Q: The target is a type III secretion system chaperone from Hydrogenophaga, possibly a single domain, and the binder is an 83-residue minibinder.

Target: MVSIPMHALNDASDARRLITQAGQRLAQITGITEVDDGSWCIDFDGGDGFAAEWSPGGSRLVLTADLGLPTPEGELSALNLALSYNALWREIGDLRIARDGDEGELMLIGELGPEDSEPETFNAALLHFVALRRWWADAIARAASANPAPPAPPGVMFERI

Starting design: MTEKKRELARKIVKEVNKIVKEAGSQAAIDLKANVGIVAAAADEEELKELLEELKKAREGGEEADKELLDKAIDFIEKVLNSN

In silico complex, binder last:
């Protein structure tokens, strides 16, 4: 008798099923648009969101989000922070910061695979990714100042959304 | 020194991930997201700011999050005290 695994994330059809149930269960998701076969835009409260794309070569669901453009003053600081974050790969897992070209916005990139196929786990990963986007966008904006004032008290609280 | 700071950063992220392992609350999600960035900065002042934000969240937060926030606060305080 085989009862494990109970869910799968091995192709775009699996990803579509998981994304659809996430939209039905997570009140934070305000819209899902399948842009192309195997590509989605997922919108969250507060106008935040990210793209999801099934990667045929890697057999992973790839999440991407723009993090904003650092100012010239904050650029070195933001890039050093991003590289230091990437160096924590053992602990942060399949997440990384990249730059879209030599003058583009910084990007958050994440990957989900079969280990994330349980709906509760998958949904938590989406919530984590959007939270990461929000915190990284704030960190990049604050890098423009050597000692930025803390943002108004939405910190780790829900009020900023 | 850089190696020592990196090992501390890894320890911080590892311990926070353990604390929030099965938590689905927004507070747990926000802590998990923020701690990686703070740890990457490897800056004692950023850790102190995180600690203050956690204490504020503990004061105004829901009862379900208080135990998780207490564990996180206790851990960050221990890290800062072991400087």
């Amino acid at each position: 008798m085989v009862s494990i695994p109970m869910h799968a994330l091995n192709d775009a059809s699996d990803a579509r099923r998981l994304i659809t149930q996430a939209g039905q269960r997570l009140a934070q998701i305000t819209g899902i648009t399948e842009v192309d076969d195997g590509s989605w835009c997922i919108d969250f409260d507060g106008g935040d969101g990210f793209a999801a794309e099934w990667s045929p070569g890697g057999s992973r669901l790839v999440l991407t989000a723009d993090l904003g453009l650092p100012t010239p003053e904050g650029e070195l600081s933001a890039l050093n922070l991003a590289l230091s974050y990437n160096a924590l790969w053992r602990e942060i897992g399949d997440l990384r910061i990249a730059r879209d070209g030599d003058e583009g916005e910084l990007m958050l990139i994440g990957e989900l695979g079969p280990e994330d196929s349980e709906p509760e786990t998958f949904n938590a990963a989406l919530l984590h990714f959007v939270a990461l986007r929000r915190w990284w966008a704030d960190a990049i904006a604050r890098a423009a100042s050597a000692n930025p004032a803390p943002p108004a008290p939405p910190g780790v609280m829900f009020e900023r959304i | 020194m850089t190696e020592k700071k990196r090992e501390l950063a890894r320890k911080i992220v590892k311990e926070v991930n353990k604390i929030v392992k099965e938590a689905g609350s927004q507070a747990a999600i926000d802590l998990k997201a923020n701690v990686g960035i703070v740890a990457a900065a490897a800056d004692e002042e950023e850790l102190k700011e995180l600690l203050e934000e956690l204490k504020k969240a503990r004061e105004g937060g829901e009862e379900a999050d208080k135990e998780l926030l207490d564990k996180a606060i206790d851990f960050i305080e221990k890290v800062l005290n072991s400087n």

How do they fit together?

A: All structures and binding effects here come from computation rather than measurement. The binder's second helix lies along a largely hydrophobic surface, with Ile29, Lys32, Ala33, Asn34, Ile37 and Ala40 against the target's helices. Its first helix meets target Leu88 and Glu91, and Glu46 in its third forms a salt bridge with target Arg142.

Q: What does Ala33→Pro do in the second helix?

A: Predicted affinity falls sharply. Alanine rests against target Ala131 and Leu132, whereas the proline variant has no reliable placement. Proline lacks a backbone amide hydrogen and probably distorts the helix.

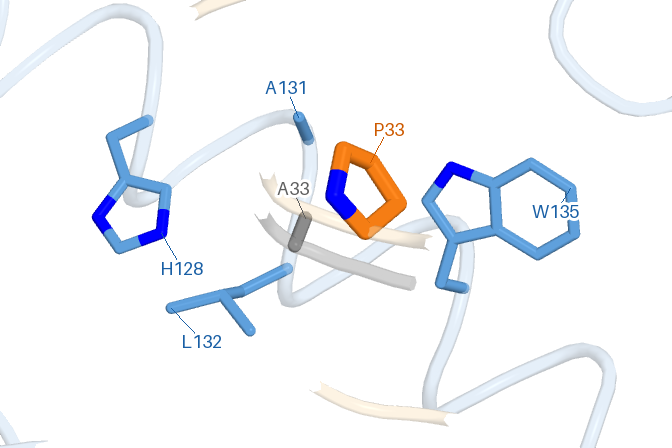
Ala33→Pro overlaid on the earlier pose near target Ala131 and Leu132, with the old side chain gray, the new one orange and target residues blue. Dashes in these pictures mark polar contacts in a single prediction; the text goes by what most predictions agree on, which may be fewer bonds.

Q: And Ala33→Trp?

A: It is expected to reduce affinity greatly, and the binding arrangement becomes uncertain. The space beside target Ala131 and Leu132 probably fits a methyl group but not an indole ring.

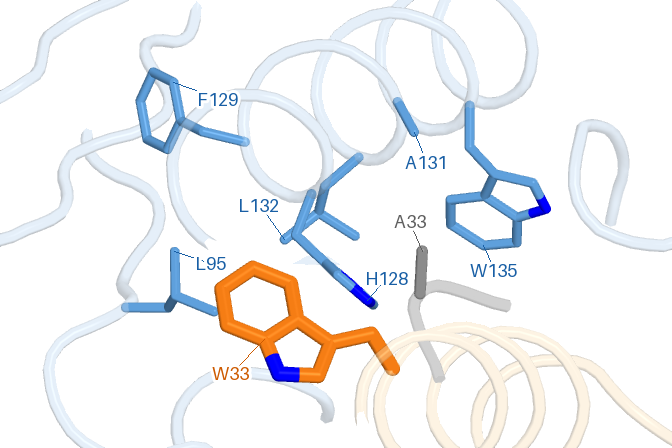
Ala33→Trp with target His128, Ala131, Leu132 and Trp135.

Q: How does Ile29→Lys fare?

A: Predicted affinity drops steeply. Isoleucine makes a hydrophobic contact with target Leu127, and lysine yields no dependable pose. A flexible, charged side chain is likely a poor partner for that leucine.

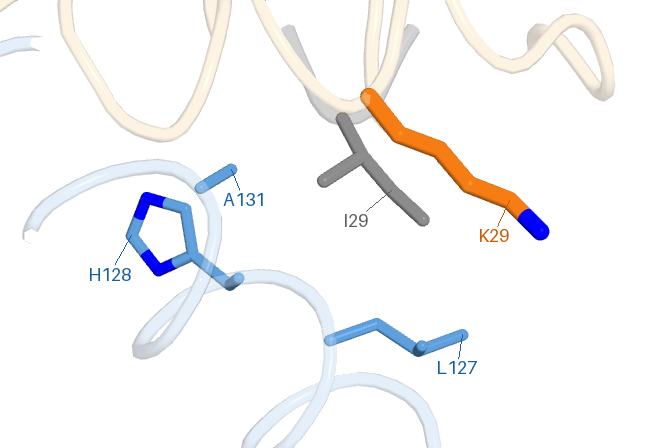
Ile29→Lys superimposed on the earlier pose, beside target Leu127, His128 and Ala131.

Q: What about Ile37→Thr?

A: A large fall in affinity is predicted. Isoleucine nestles against target Trp135 and Trp136; with threonine, the binder's position is unresolved. Threonine keeps the branching but is smaller and polar, so it probably covers those rings poorly.

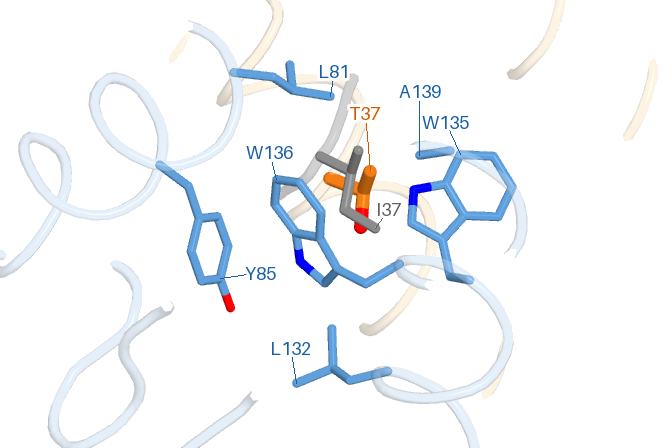
Ile37→Thr among target Tyr85, Leu132, Trp135 and Trp136.

Q: And Ile37→Phe?

A: This is also expected to reduce affinity severely, leaving no trustworthy pose. Phenylalanine is hydrophobic, but its rigid ring may not fit beside the tryptophans. Together with threonine, it suggests that shape matters here as well as hydrophobicity.

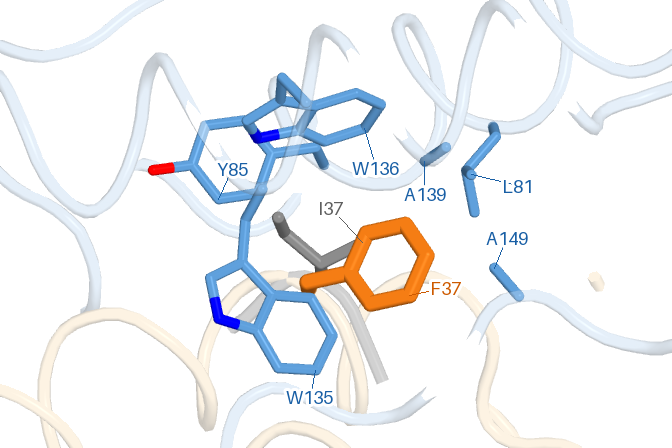
Ile37→Phe with target Tyr85, Trp135 and Trp136.

Q: What happens with Ala33→Leu?

A: Predicted affinity falls a long way, and the complex cannot be modelled with confidence. Leucine suits helices, so crowding against target Ala131 and Leu132 is the likelier cause. The position appears to need a small, helix-friendly residue.

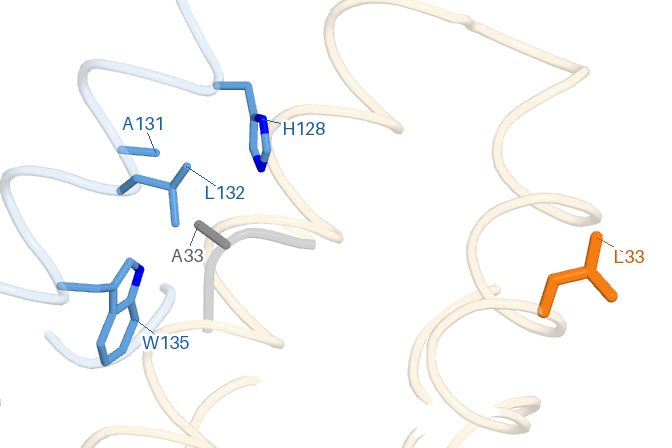
Ala33→Leu laid onto the earlier pose, near target Ala131, Leu132 and Trp135.

Q: What does Asp43→Asn do in the loop after the second helix?

A: Predicted affinity rises. Neither residue touches the target consistently, so contacts do not explain the gain, though removing a negative charge might matter indirectly. This variant becomes the working design.

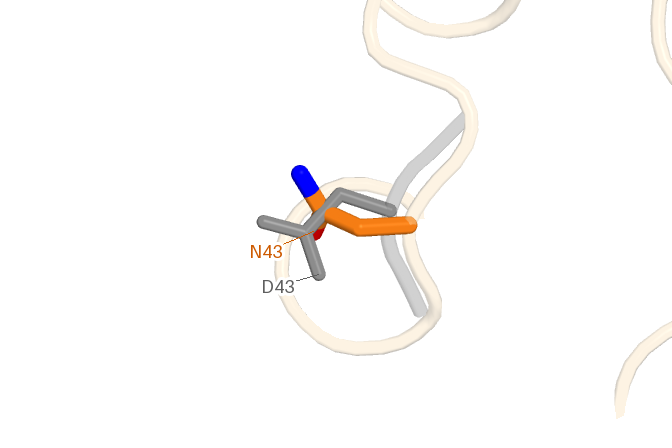
Asp43→Asn, with no target residue near enough to be drawn.

Q: And Glu53→Lys, in the third helix?

A: It is expected to enhance affinity. Glutamate has no lasting target contact, while lysine lies against target Trp135. Its long hydrocarbon stem and positive tip both suit an aromatic ring, which may outweigh the new proximity to positively charged target Arg142. Lys53 joins Asn43 in the working design.

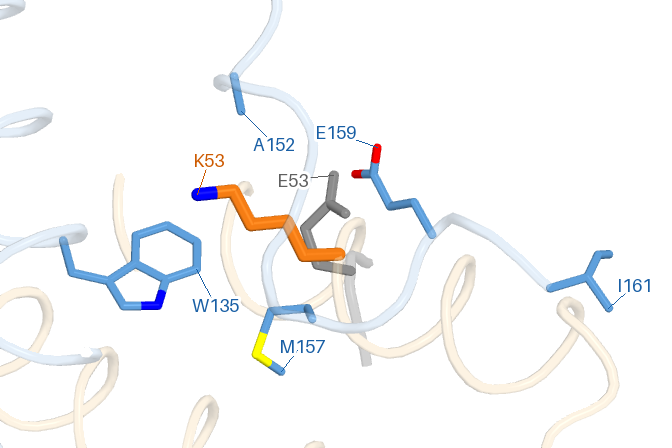
Glu53→Lys with target Trp135, Met157 and Glu159.

Q: How does Ala27→Tyr fare in the second helix?

A: Predicted affinity falls heavily. Alanine makes no steady contact with the target, and the tyrosine variant has no convincing pose. Lost contacts cannot explain this; the large ring may simply not fit.

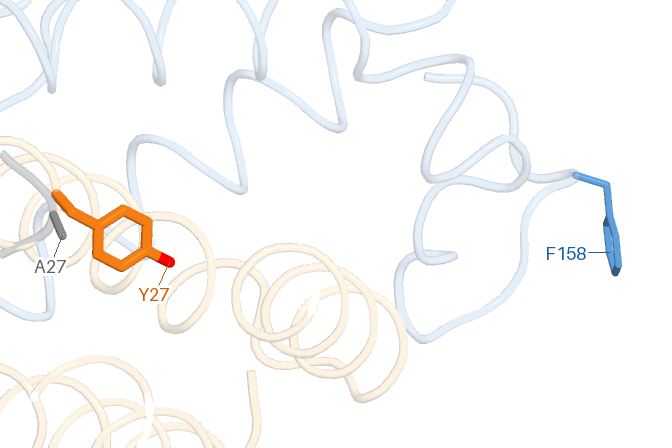
Ala27→Tyr beside target Phe158.

Q: What about Lys32→Leu?

A: The substitution is expected to reduce affinity substantially. Lysine lies along target His128, and with leucine the docking becomes unreliable. A long, flexible side chain with a polar end may suit that histidine better than a shorter, branched hydrophobe.

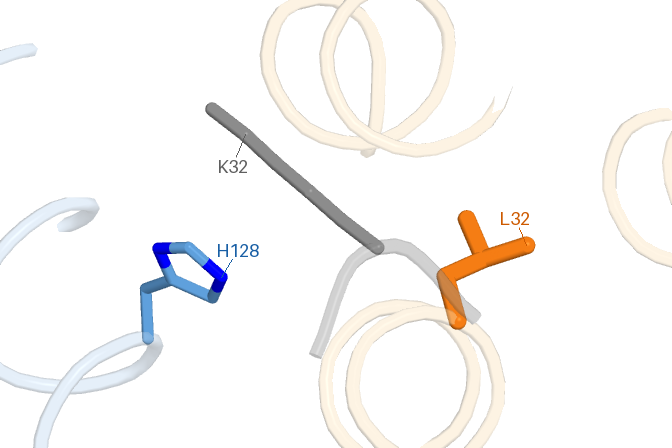
Lys32→Leu next to target His128.

Q: And Ala27→Val?

A: Predicted affinity rises. Valine reaches Phe158, in a target loop, where alanine has no stable contact. It seems to add enough hydrophobic surface without tyrosine's bulk. Binder Lys53 is also no longer close to target Arg142, which may ease repulsion. The working design now carries Val27, Asn43 and Lys53.

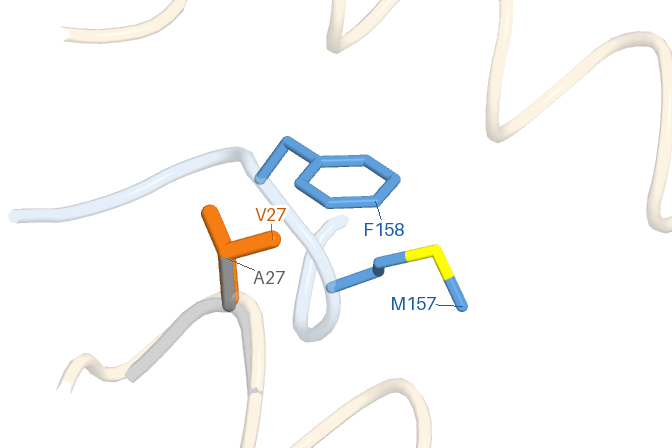
Ala27→Val with target Met157 and Phe158.

Q: What does Ala40→Gln do in the second helix?

A: A steep fall in affinity is predicted. Alanine sits against target Ser84 and Tyr85, and glutamine leaves the binder without a well-defined placement. The longer, polar side chain probably lacks room there.

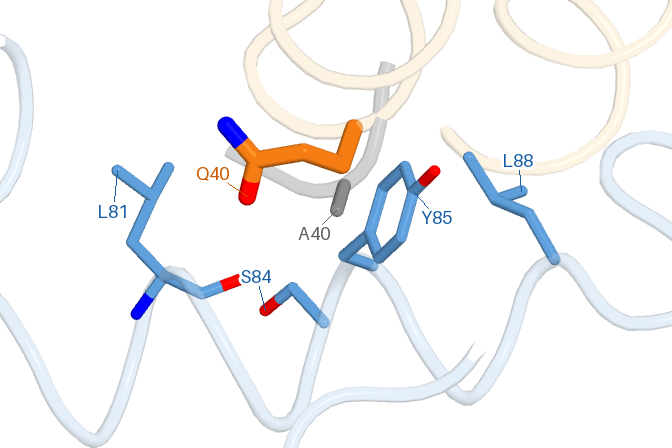
Ala40→Gln among target Leu81, Ser84, Tyr85 and Leu88.

Q: How about Leu50→Gln, in the third helix?

A: Predicted affinity falls markedly. Leucine only grazes target Met157, glutamine keeps no regular target contact, and binder Lys53 loses its hold on target Trp135. So large an effect suggests that leucine also helps position the third helix.

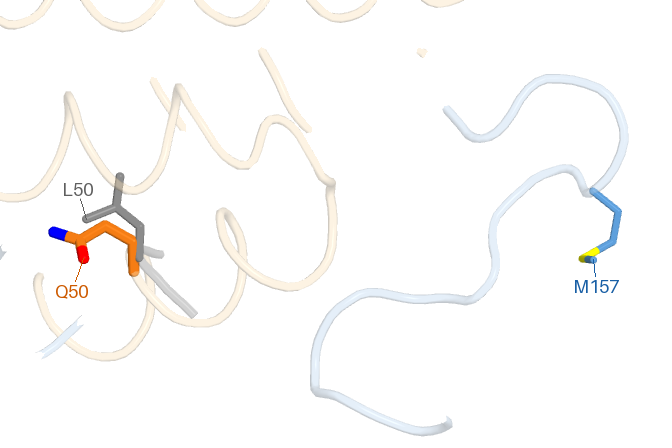
Leu50→Gln near target Met157.

Q: And Asp30→Met, in the second helix?

A: It is expected to reduce affinity greatly. In the working design, aspartate touches target Met157; methionine gives no credible pose. Although the neighbor is hydrophobic, the longer side chain may crowd the target's loop.

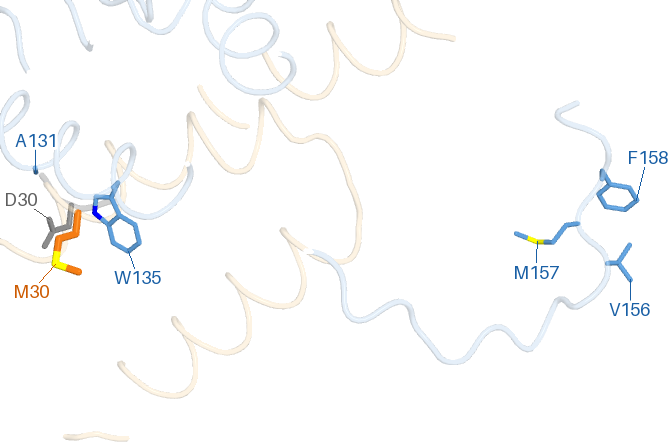
Asp30→Met with target Trp135, Val156, Met157 and Phe158.

Q: What follows from Leu54→Ile, in the third helix?

A: Predicted affinity falls. Leucine brushes target Phe158, and isoleucine loses even that light touch. The two are the same size, but branching nearer the backbone may alter the reach or the helix packing.

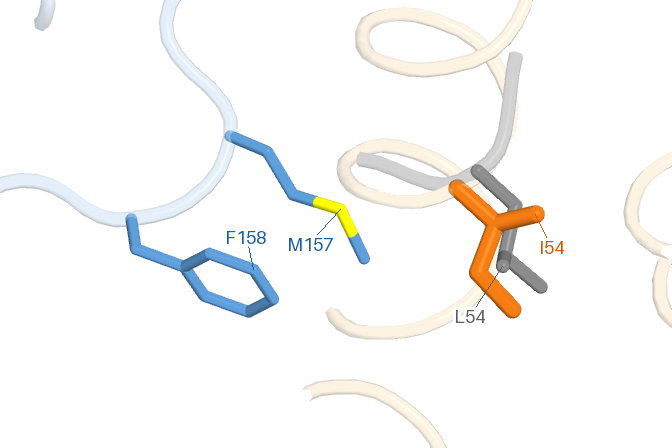
Leu54→Ile near target Met157 and Phe158.

Q: What about Val13→Ala, in the first helix?

A: This is expected to reduce affinity considerably. Both residues touch target Glu91, but binder Lys14 replaces Arg10 against that glutamate, and binder Lys53 leaves target Trp135. Valine's extra bulk may keep the binder seated, with effects across the interface.

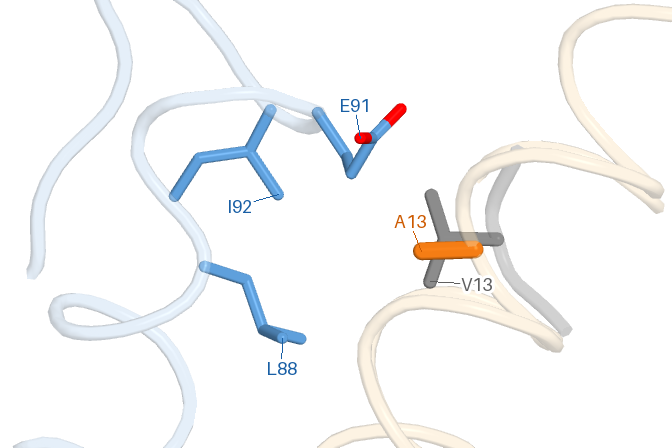
Val13→Ala with target Leu88, Glu91 and Ile92.

Q: Which design comes out best?

A: The working design with Ala27→Val, Asp43→Asn and Glu53→Lys. Its predicted affinity is far above that of the start, and its interface is modelled with confidence.

Final design: MTEKKRELARKIVKEVNKIVKEAGSQVAIDLKANVGIVAAAANEEELKELLEKLKKAREGGEEADKELLDKAIDFIEKVLNSN

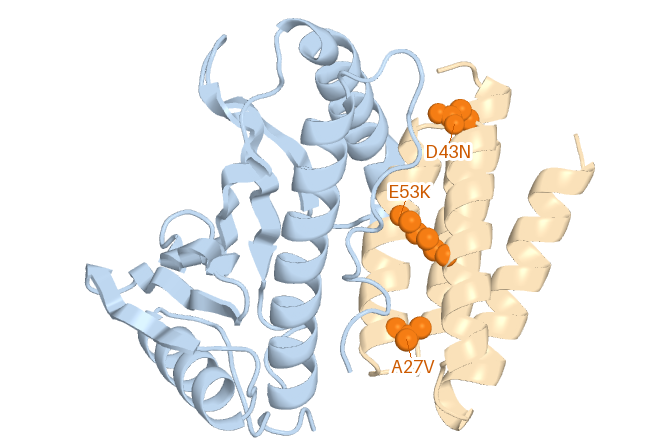
The whole final complex, with the target pale blue, the binder pale orange and side chains that differ from the start as orange spheres.

Q: What does this target want from a binder?

A: The predictions favor a closely fitted second helix. That means small alanines at binder positions 33 and 40, facing target Ala131/Leu132 and Ser84/Tyr85, and isoleucines at 29 and 37, facing target Leu127 and Trp135/Trp136. Binder Lys32 is preferred against target His128, and Val13 against target Glu91, whose backbone hydrogen-bonds with binder Asn17.

Around the target's Met157/Phe158 loop, they favor a compact hydrophobe at binder position 27, the short Asp30, and leucines at 50 and 54. Lysine at 53 suits target Trp135, and asparagine at 43 helps for reasons that remain unclear.

They weigh against proline at 33, added bulk at 30, 33 or 40, aromatic rings at 27 or 37, polar replacements at 29, 37 or 50, and shrinking Val13. Extra hydrophobicity appears to help only where its shape fits.